# Editing a helical minibinder against an immunoglobulin-like domain protein

The surface this binder covered was a patch of short strands and loops on an immunoglobulin-like domain-containing protein from Priestia koreensis. It had a greasy centre of valine, isoleucine and proline side chains, with acidic residues along one edge.

Target sequence: MHKLKLFFGLSIICVAMLTGCQQSANGRLDEKSDQQSIPSSMDNVSIKMKKSIYSVSSDHIGVTIKNNSNEVIIANNQAHFEQNIKGTWYNVPLEEPKKQTAEGHILPPKSSNDQQYSFKYVKTSLTAGKYRVVFSYAYDNKKYKVAAPFKLVK

Starting binder, 70 residues: SEEFRRLRAELEQIEKEIEAARGDKDALRALVAKLYEVIERIQKLNSYEEQEELVKMLRKNMRAAFALLQ

Computed backbone of the complex, before any changes:
Amino acid sequence: MHKLKLFFGLSIICVAMLTGCQQSANGRLDEKSDQQSIPSSMDNVSIKMKKSIYSVSSDHIGVTIKNNSNEVIIANNQAHFEQNIKGTWYNVPLEEPKKQTAEGHILPPKSSNDQQYSFKYVKTSLTAGKYRVVFSYAYDNKKYKVAAPFKLVK
Amino acid sequence: SEEFRRLRAELEQIEKEIEAARGDKDALRALVAKLYEVIERIQKLNSYEEQEELVKMLRKNMRAAFALLQ
Repeated sequence: MHKLKLFFGLSIICVAMLTGCQQSANGRLDEKSDQQSIPSSMDNVSIKMKKSIYSVSSDHIGVTIKNNSNEVIIANNQAHFEQNIKGTWYNVPLEEPKKQTAEGHILPPKSSNDQQYSFKYVKTSLTAGKYRVVFSYAYDNKKYKVAAPFKLVK
Repeated sequence: SEEFRRLRAELEQIEKEIEAARGDKDALRALVAKLYEVIERIQKLNSYEEQEELVKMLRKNMRAAFALLQ
């Protein structure tokens, strides 16, 4: 029963798995972002970098998140970083948190909040290049994303 | 927790006060200010289940107040 449903999807997955095996040579950054185009502002919620350029040896980056909507939004406290490689955005692998946090940070309507996001849990060495931080928030059982670009140099 | 029960009671009372403040924009703005203060107290709770319940009430109250302010 459960195995039959897996078999159901195998016709496409088998082809993808064979192709995926060839892709595993780049392991740590071969997972593409599920959303390539992410705006810096959506429905009166925006994110902006405090600085556009950071060192590859930086411990953290800073952002300002503005909630200019009339909604209470819940922000994920965990950082999500992506790297642009030749025009495609890839997930930067992070260690999973030891404990989940269901609520995150409450951002009231008509507020401006400064946040710092740490590189502490990045699994790999950060390389120079083009990055973005992806801020995820939610209300009414819907999820939203905004992103802000920055560069790592050295 | 005891703070959770106090916050829930405050949010229930603010809900009634928002409806009673229909047409009084100064009263509605004061109630919104109270809701902002409630946010800080919700953030200090240790239980995400308690926070989730209070956030639902907070969201309902904020929507009601902002709808009446428009």

All structures and binding outcomes here came from computation, and none was measured.

In the starting model, the binder's second helix laid Tyr36, Ile39, Ile42 and Gln43 along the target's His105 to Pro109 stretch. The third helix ran from Tyr48, on target Ala102, past Val55 and Arg59 to Arg63, beside target Glu71 and Asp140, and on to Phe66. Throughout, residues numbered 70 or above belong to the target and lower numbers to the binder. Each mutant was built on the baseline, the best design up to that point, and compared with it.

## Glu52Tyr

Glu52, on the binder's third helix, had no steady contact with the target. Relative to the baseline, Glu52Tyr seemed to leave predicted complex formation unaffected. The tyrosine found no lasting partner either, so in this pose the ring apparently had nothing to offer. The edit was not kept.

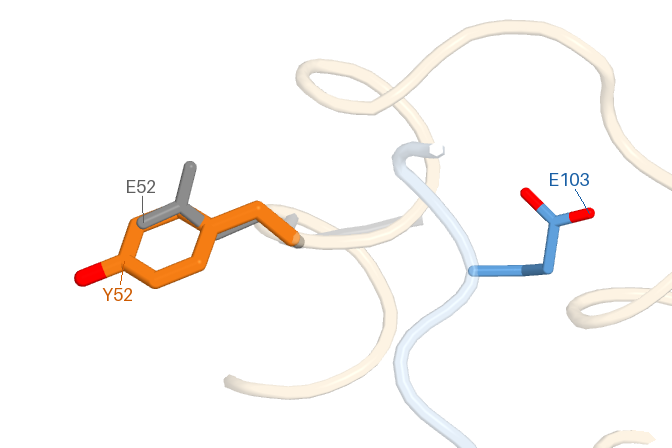
Glu52Tyr near target Glu103, with the old side chain in gray, the new one in orange and target residues in blue. Dashes in these pictures mark polar contacts in a single prediction; only those that persist from model to model count as bonds in the text.

## Tyr48Pro

Tyr48, at the start of the third helix, rested against target Ala102. Introduced into the binder, Tyr48Pro gave a predicted affinity that was conserved. Proline is usually tolerated in a helix's first turn, and it still reached Ala102, so this modest contact probably needed no aromatic ring. The baseline stood.

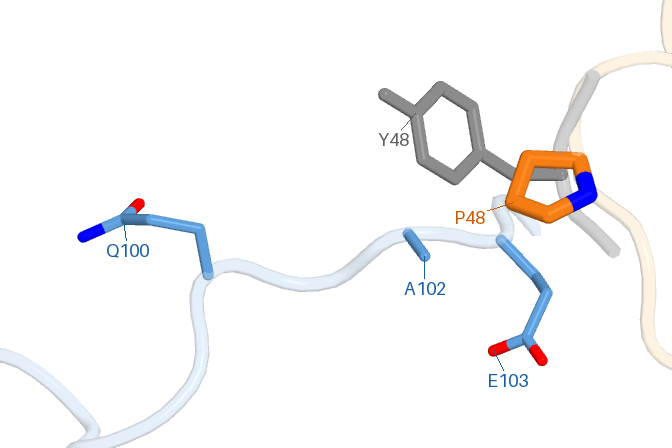
Tyr48Pro with target Gln100, Ala102 and Glu103.

## Asp24Asn

Asp24 lay in a binder loop away from the interface. Asp24Asn, assessed against the target, brought no real change in computed affinity and was set aside. The asparagine was equally out of reach. Binder Gln43 lost its hydrogen bond to target His105 in this model, at no apparent cost.

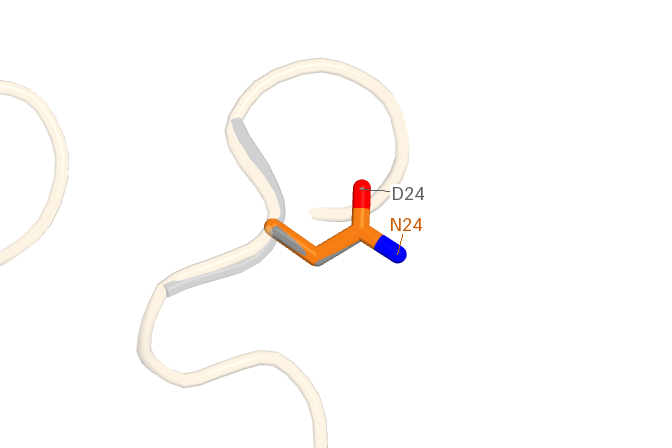
Asp24Asn, with no target residue close enough to be drawn.

## Arg63Lys

Arg63, late in the third helix, lay against target Glu71 and formed salt bridges with it and Asp140. The modelling suggested that Arg63Lys loosened binding. The mutant had no reliable docked position, so its contacts could not be read. Lysine keeps the charge, but arginine's broad guanidinium group is probably better at spanning neighbouring carboxylates.

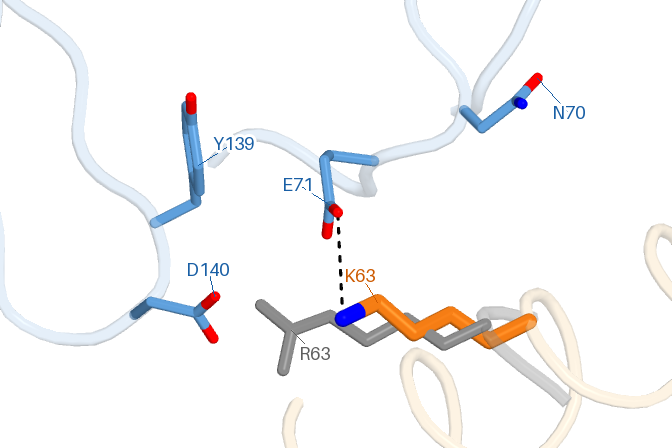
Arg63Lys with target Asn70, Glu71, Tyr139 and Asp140.

## Arg59Asn

Arg59, midway along the third helix, hydrogen-bonded to the backbone of target Val72 and leaned on Tyr139. With Arg59Asn in place, the binder was predicted to outbind the baseline by a wide margin, and this mutant became the new baseline.

Asparagine kept the backbone hydrogen bond while nestling against Glu71 and Val72, and the whole binder shifted. Tyr36 moved from target Pro108 to Pro109, giving up its hydrogen bond there, and Ile39 left Ile106 for Val72 and Pro109. My reading is that a short side chain making the same backbone bond let the helix seat more snugly.

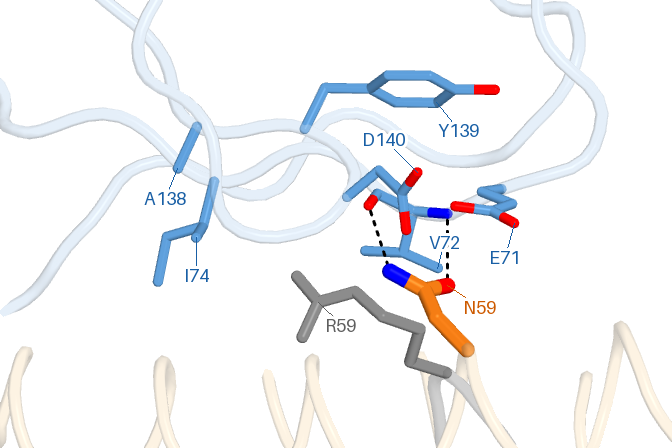
Arg59Asn with target Glu71, Val72, Ile74, Tyr139 and Asp140.

## Glu52Tyr + Asn59Gln

In the shifted pose, Glu52 grazed target Ile74, while Asn59 held Glu71 and Val72. The model suggested that this pair left affinity far lower than before. Tyr52 hydrogen-bonded to Asn141. Gln59 kept the bond to Val72 but traded Glu71 for Tyr139, and binder Ile39 and Val55 both came off Val72. Glutamine's extra methylene may have spoiled the close fit, though the two edits were not separated.

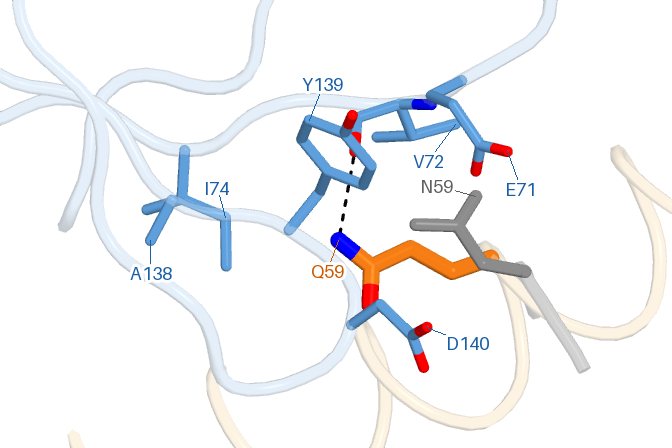
Asn59Gln with target Glu71, Val72, Ile74, Tyr139 and Asp140.

## Tyr48Phe + Asn59Arg

Tyr48 now lay across target Ile74, Ala75, Asn76 and Gly104, with a main-chain hydrogen bond to Ala102, and Asn59 sat on Glu71 and Val72. Relative to the baseline, the pair was predicted to disfavor complex formation strongly. Phe48 touched only Ala102, and Arg59 kept just the bond to Val72. The binder shifted, with Tyr36 and Ile39 resuming their starting contacts. That points toward the restored arginine, although the missing tyrosine hydroxyl may also have mattered.

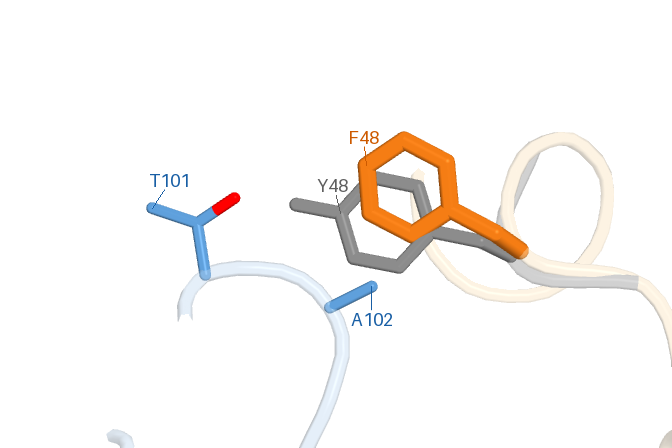
Tyr48Phe with target Thr101 and Ala102, the old binder laid onto the new pose.

## Tyr48His + Arg63Lys

These edits lay at opposite ends of the third helix, where Tyr48 covered the target around Ile74 and Arg63 bridged Glu71 and Asp140. Together they gave a predicted affinity that was severely compromised. His48 touched Ile74 and hydrogen-bonded to Asn76 but covered less surface, and Lys63 held nothing steadily. The lost salt bridges fitted the earlier lysine result, but histidine's share was unclear.

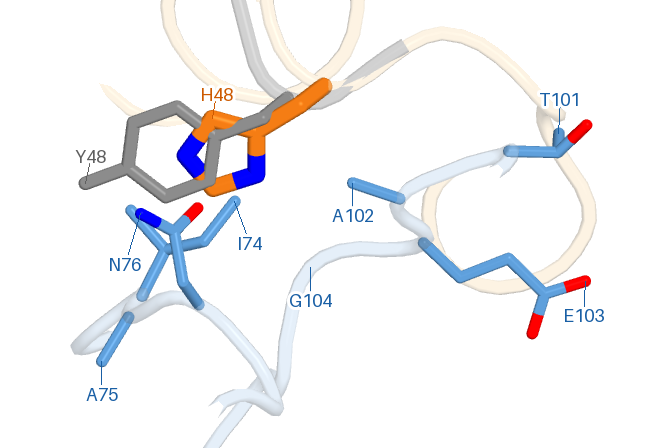
Tyr48His with target Ile74, Ala75, Asn76, Ala102 and Gly104.

## Gln43Ser

Gln43, near the end of the second helix, touched target Ile106 and hydrogen-bonded to its backbone. Gln43Ser showed essentially no change in computed affinity and was not adopted. Serine stayed against Ile106 without the bond, while binder Glu52 settled on Ile74 and Lys56 bonded to Asn141. Either the original bond was worth little or these gains offset it.

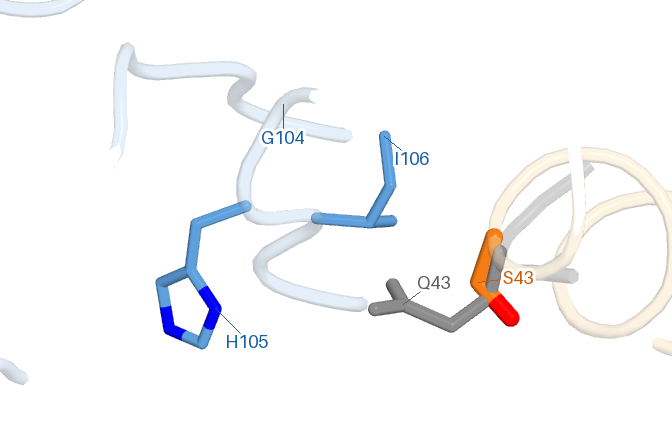
Gln43Ser with target Gly104, His105 and Ile106.

## Ile39Phe

Ile39, on the second helix, fitted against target Val72 and Pro109. The modelled complex suggested that Ile39Phe weakened binding. The ring reached Val72, Ile106 and Pro108, but binder Gln43 lost its packing on Ile106, Tyr48 left Ala75, and Gln51 lost a hydrogen bond to the Gly104 backbone. The extra bulk probably wedged the neighbours away.

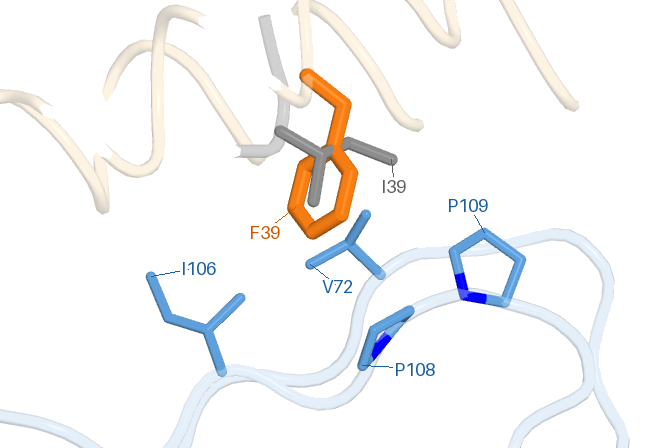
Ile39Phe with target Val72, Ile106, Pro108 and Pro109.

## Arg63Met

Arg63 still paired with the target's Glu71 and Asp140. With Arg63Met in place, the binder was expected to underperform the baseline. Methionine only brushed Glu71 and could form no salt bridge. Taken with the lysine mutants, this suggested that neither length nor positive charge alone replaced the guanidinium.

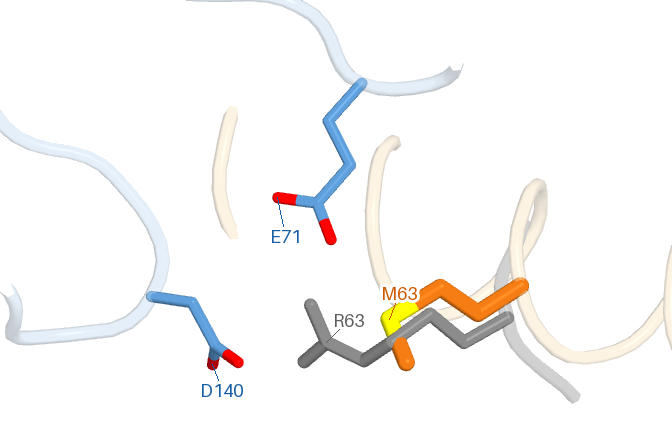
Arg63Met with target Glu71 and Asp140.

## Ser47Phe + Tyr48Lys

Ser47, in the loop before the third helix, skimmed target Ala102 and Glu103, while Tyr48 spread over Ile74 to Asn76 and Gly104. The model suggested that the pair left affinity lower than before. Phe47 found no steady partner, and Lys48 scarcely reached Ala75 and Asn76. Losing the tyrosine's broad footprint was a plausible cause, though neither edit was tested alone.

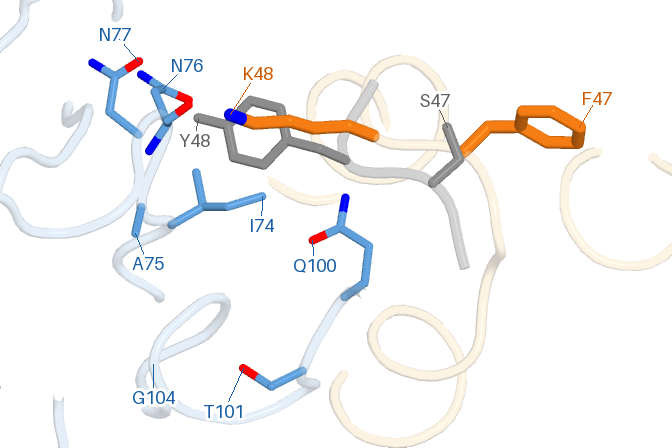
Ser47Phe + Tyr48Lys with target Ile74, Ala75, Asn76, Thr101 and Gly104.

## Gln43Ser + Asn59Arg

Gln43 and Asn59 bonded to the target backbone at Ile106 and Val72, respectively. Relative to the baseline, this pair was predicted to disfavor complex formation heavily, and no trustworthy pose emerged. Because Gln43Ser alone had been neutral on this baseline, the return to arginine was the likely cause.

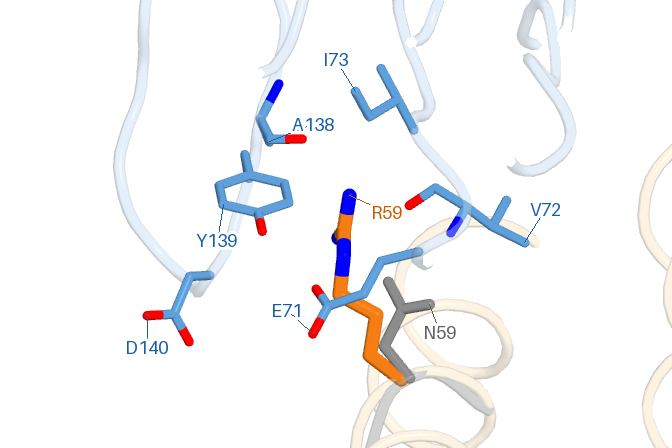
Asn59Arg with target Glu71, Val72, Tyr139 and Asp140, the mutant laid onto the earlier design's pose.

## Tyr36Lys

Tyr36, on the second helix, rested on target Pro109. Tyr36Lys gave a predicted affinity that was about the same, and it was not carried forward. Lysine made no lasting contact; elsewhere, binder Lys56 bonded to Asn141 and Val55 slipped off Ile74. Aromatic rings often stack well on proline, but this one seemed dispensable.

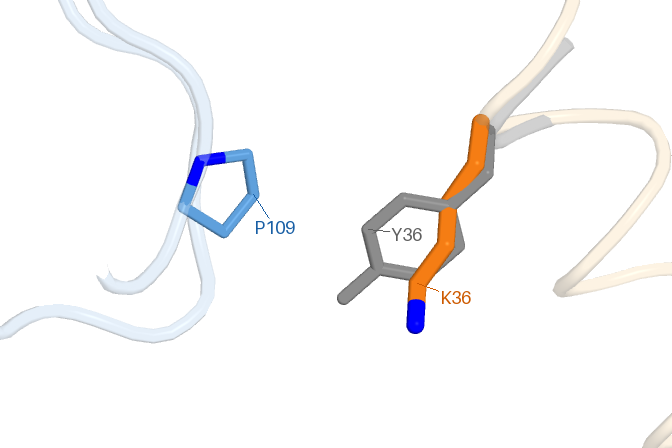
Tyr36Lys with target Pro109.

## Asn59Tyr

Asn59 was tucked against target Glu71 and Val72, bonded to the latter's backbone. Asn59Tyr produced a large loss in computed affinity. The model could not place the binder with confidence. I suspect the ring was too big for the space, and it also lacked the amide that had made the bond.

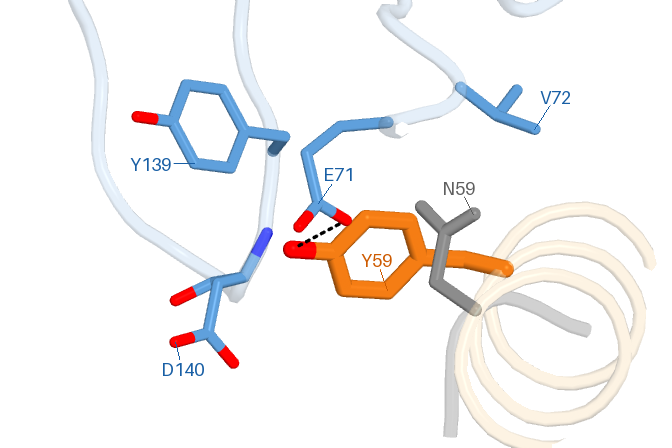
Asn59Tyr with target Glu71, Val72, Tyr139 and Asp140.

## Val55Asn

Val55, on the third helix, sat on target Val72 and Ile74. The modelling suggested that Val55Asn loosened binding greatly, and it yielded no dependable pose. Asparagine is close to valine in size, so polarity was the likelier problem: an amide buried among aliphatic side chains gives up water without gaining hydrogen-bond partners.

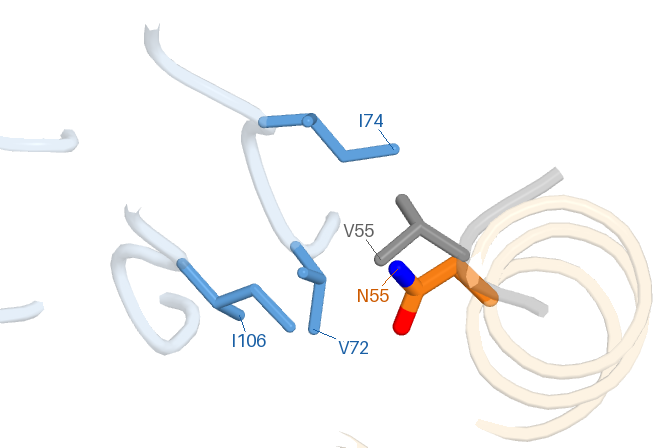
Val55Asn with target Val72, Ile74 and Ile106.

## Leu45Arg

Leu45, in the loop after the second helix, made only glancing contact with target Glu103. With Leu45Arg in place, the binder was predicted to fall short of the baseline. Arginine formed no steady pairing with that glutamate. The second helix gained contacts with Gly104, Ile106 and Pro108 but loosened at Pro109, while binder Tyr48 left Ala75 and Val55 left Ile74. This reshuffling did not clearly explain the loss.

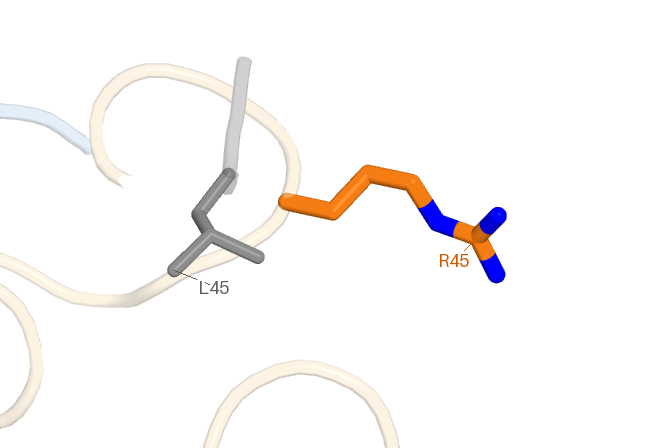
Leu45Arg, with no target residue close enough to be drawn.

## Asn59Phe

Asn59 again started from its close fit on target Glu71 and Val72. The model suggested that Asn59Phe left affinity far lower than before, with no credible docking. Phenylalanine is bulky and its side chain cannot bond to the backbone. Since glutamine and arginine could make that bond and their mutants also fared poorly, size looked like the common thread.

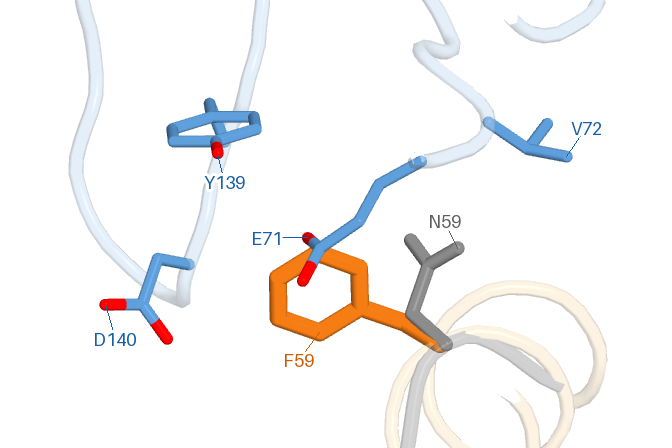
Asn59Phe with target Glu71, Val72, Tyr139 and Asp140, the mutant laid onto the earlier design's pose.

## Glu52Tyr + Phe66Arg

Glu52 just brushed target Ile74, and Phe66, which had originally touched Asn70, Pro109 and Lys110, had no steady partner in the shifted pose. Relative to the baseline, the pair was predicted to favor complex formation, and it became the new baseline.

Tyr52 lay on Ile74, Ala138 and Tyr139, while Arg66 ran along Asn70 and hydrogen-bonded to its backbone. Binder Ile42 and Gln51 picked up Ile106, Ile39 moved from Pro109 to Pro108, and Tyr48 gave up Ala75 and Gly104. Both edits put an underused position to work, so neither could take sole credit. Tyr52 had found no such seat beside Arg59 or Gln59, suggesting that its fit depended on its surroundings.

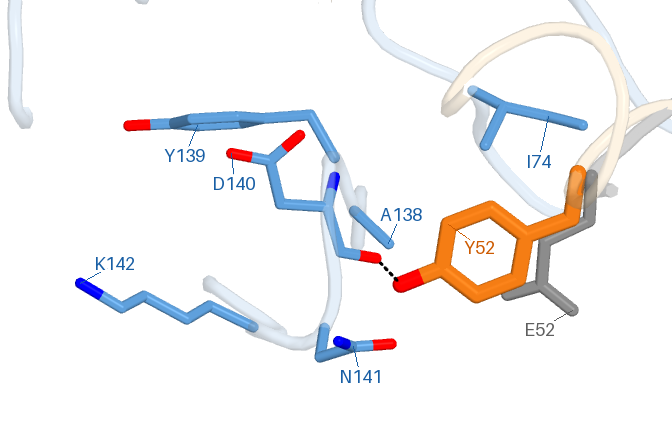
Glu52Tyr with target Ile74, Ala138, Tyr139, Asp140, Asn141 and Lys142.

## What this target wants from a binder

The best design carried Glu52Tyr + Arg59Asn + Phe66Arg. It was predicted to bind far better than the starting binder, with a confidently modelled interface.

Final binder: SEEFRRLRAELEQIEKEIEAARGDKDALRALVAKLYEVIERIQKLNSYEEQYELVKMLNKNMRAARALLQ

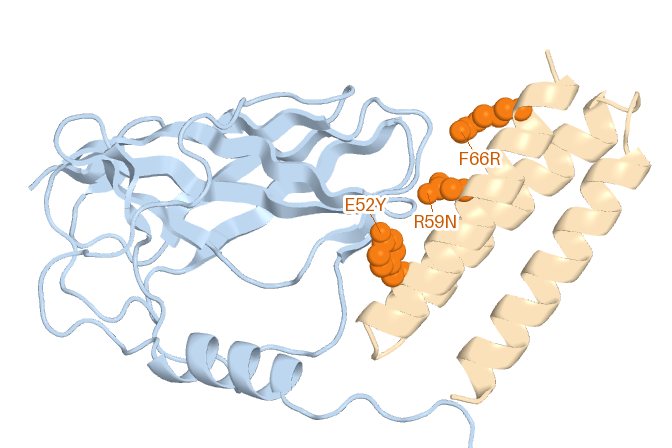
The whole final complex, with the target in pale blue, the binder in pale orange and the side chains that differ from the start as orange spheres.

The predictions favored an interface carried mainly by the binder's third helix. At position 59 they preferred a short amide, asparagine, bonded to the backbone of target Val72. At 63 they preferred arginine, bridging Glu71 and Asp140. Over the greasy centre of Val72, Ile74, Ile106 and Pro108, they favored compact aliphatic side chains, Val55 and Ile39.

Around that core, Tyr52 on the target's Ile74, Ala138 and Tyr139 and Arg66 at Asn70 were favored as a pair. Tyr48 seemed worth keeping once the pose had shifted, although its replacements there always came with another edit. Binder positions 24, 36 and 43 each tolerated the substitution tried.

The predictions argued against longer or aromatic side chains at 59, lysine or methionine at 63, a polar residue at 55, extra bulk at 39 and arginine at 45. Above all, they favored a close fit around target Val72, where shortening one binder side chain gave the largest modelled gain.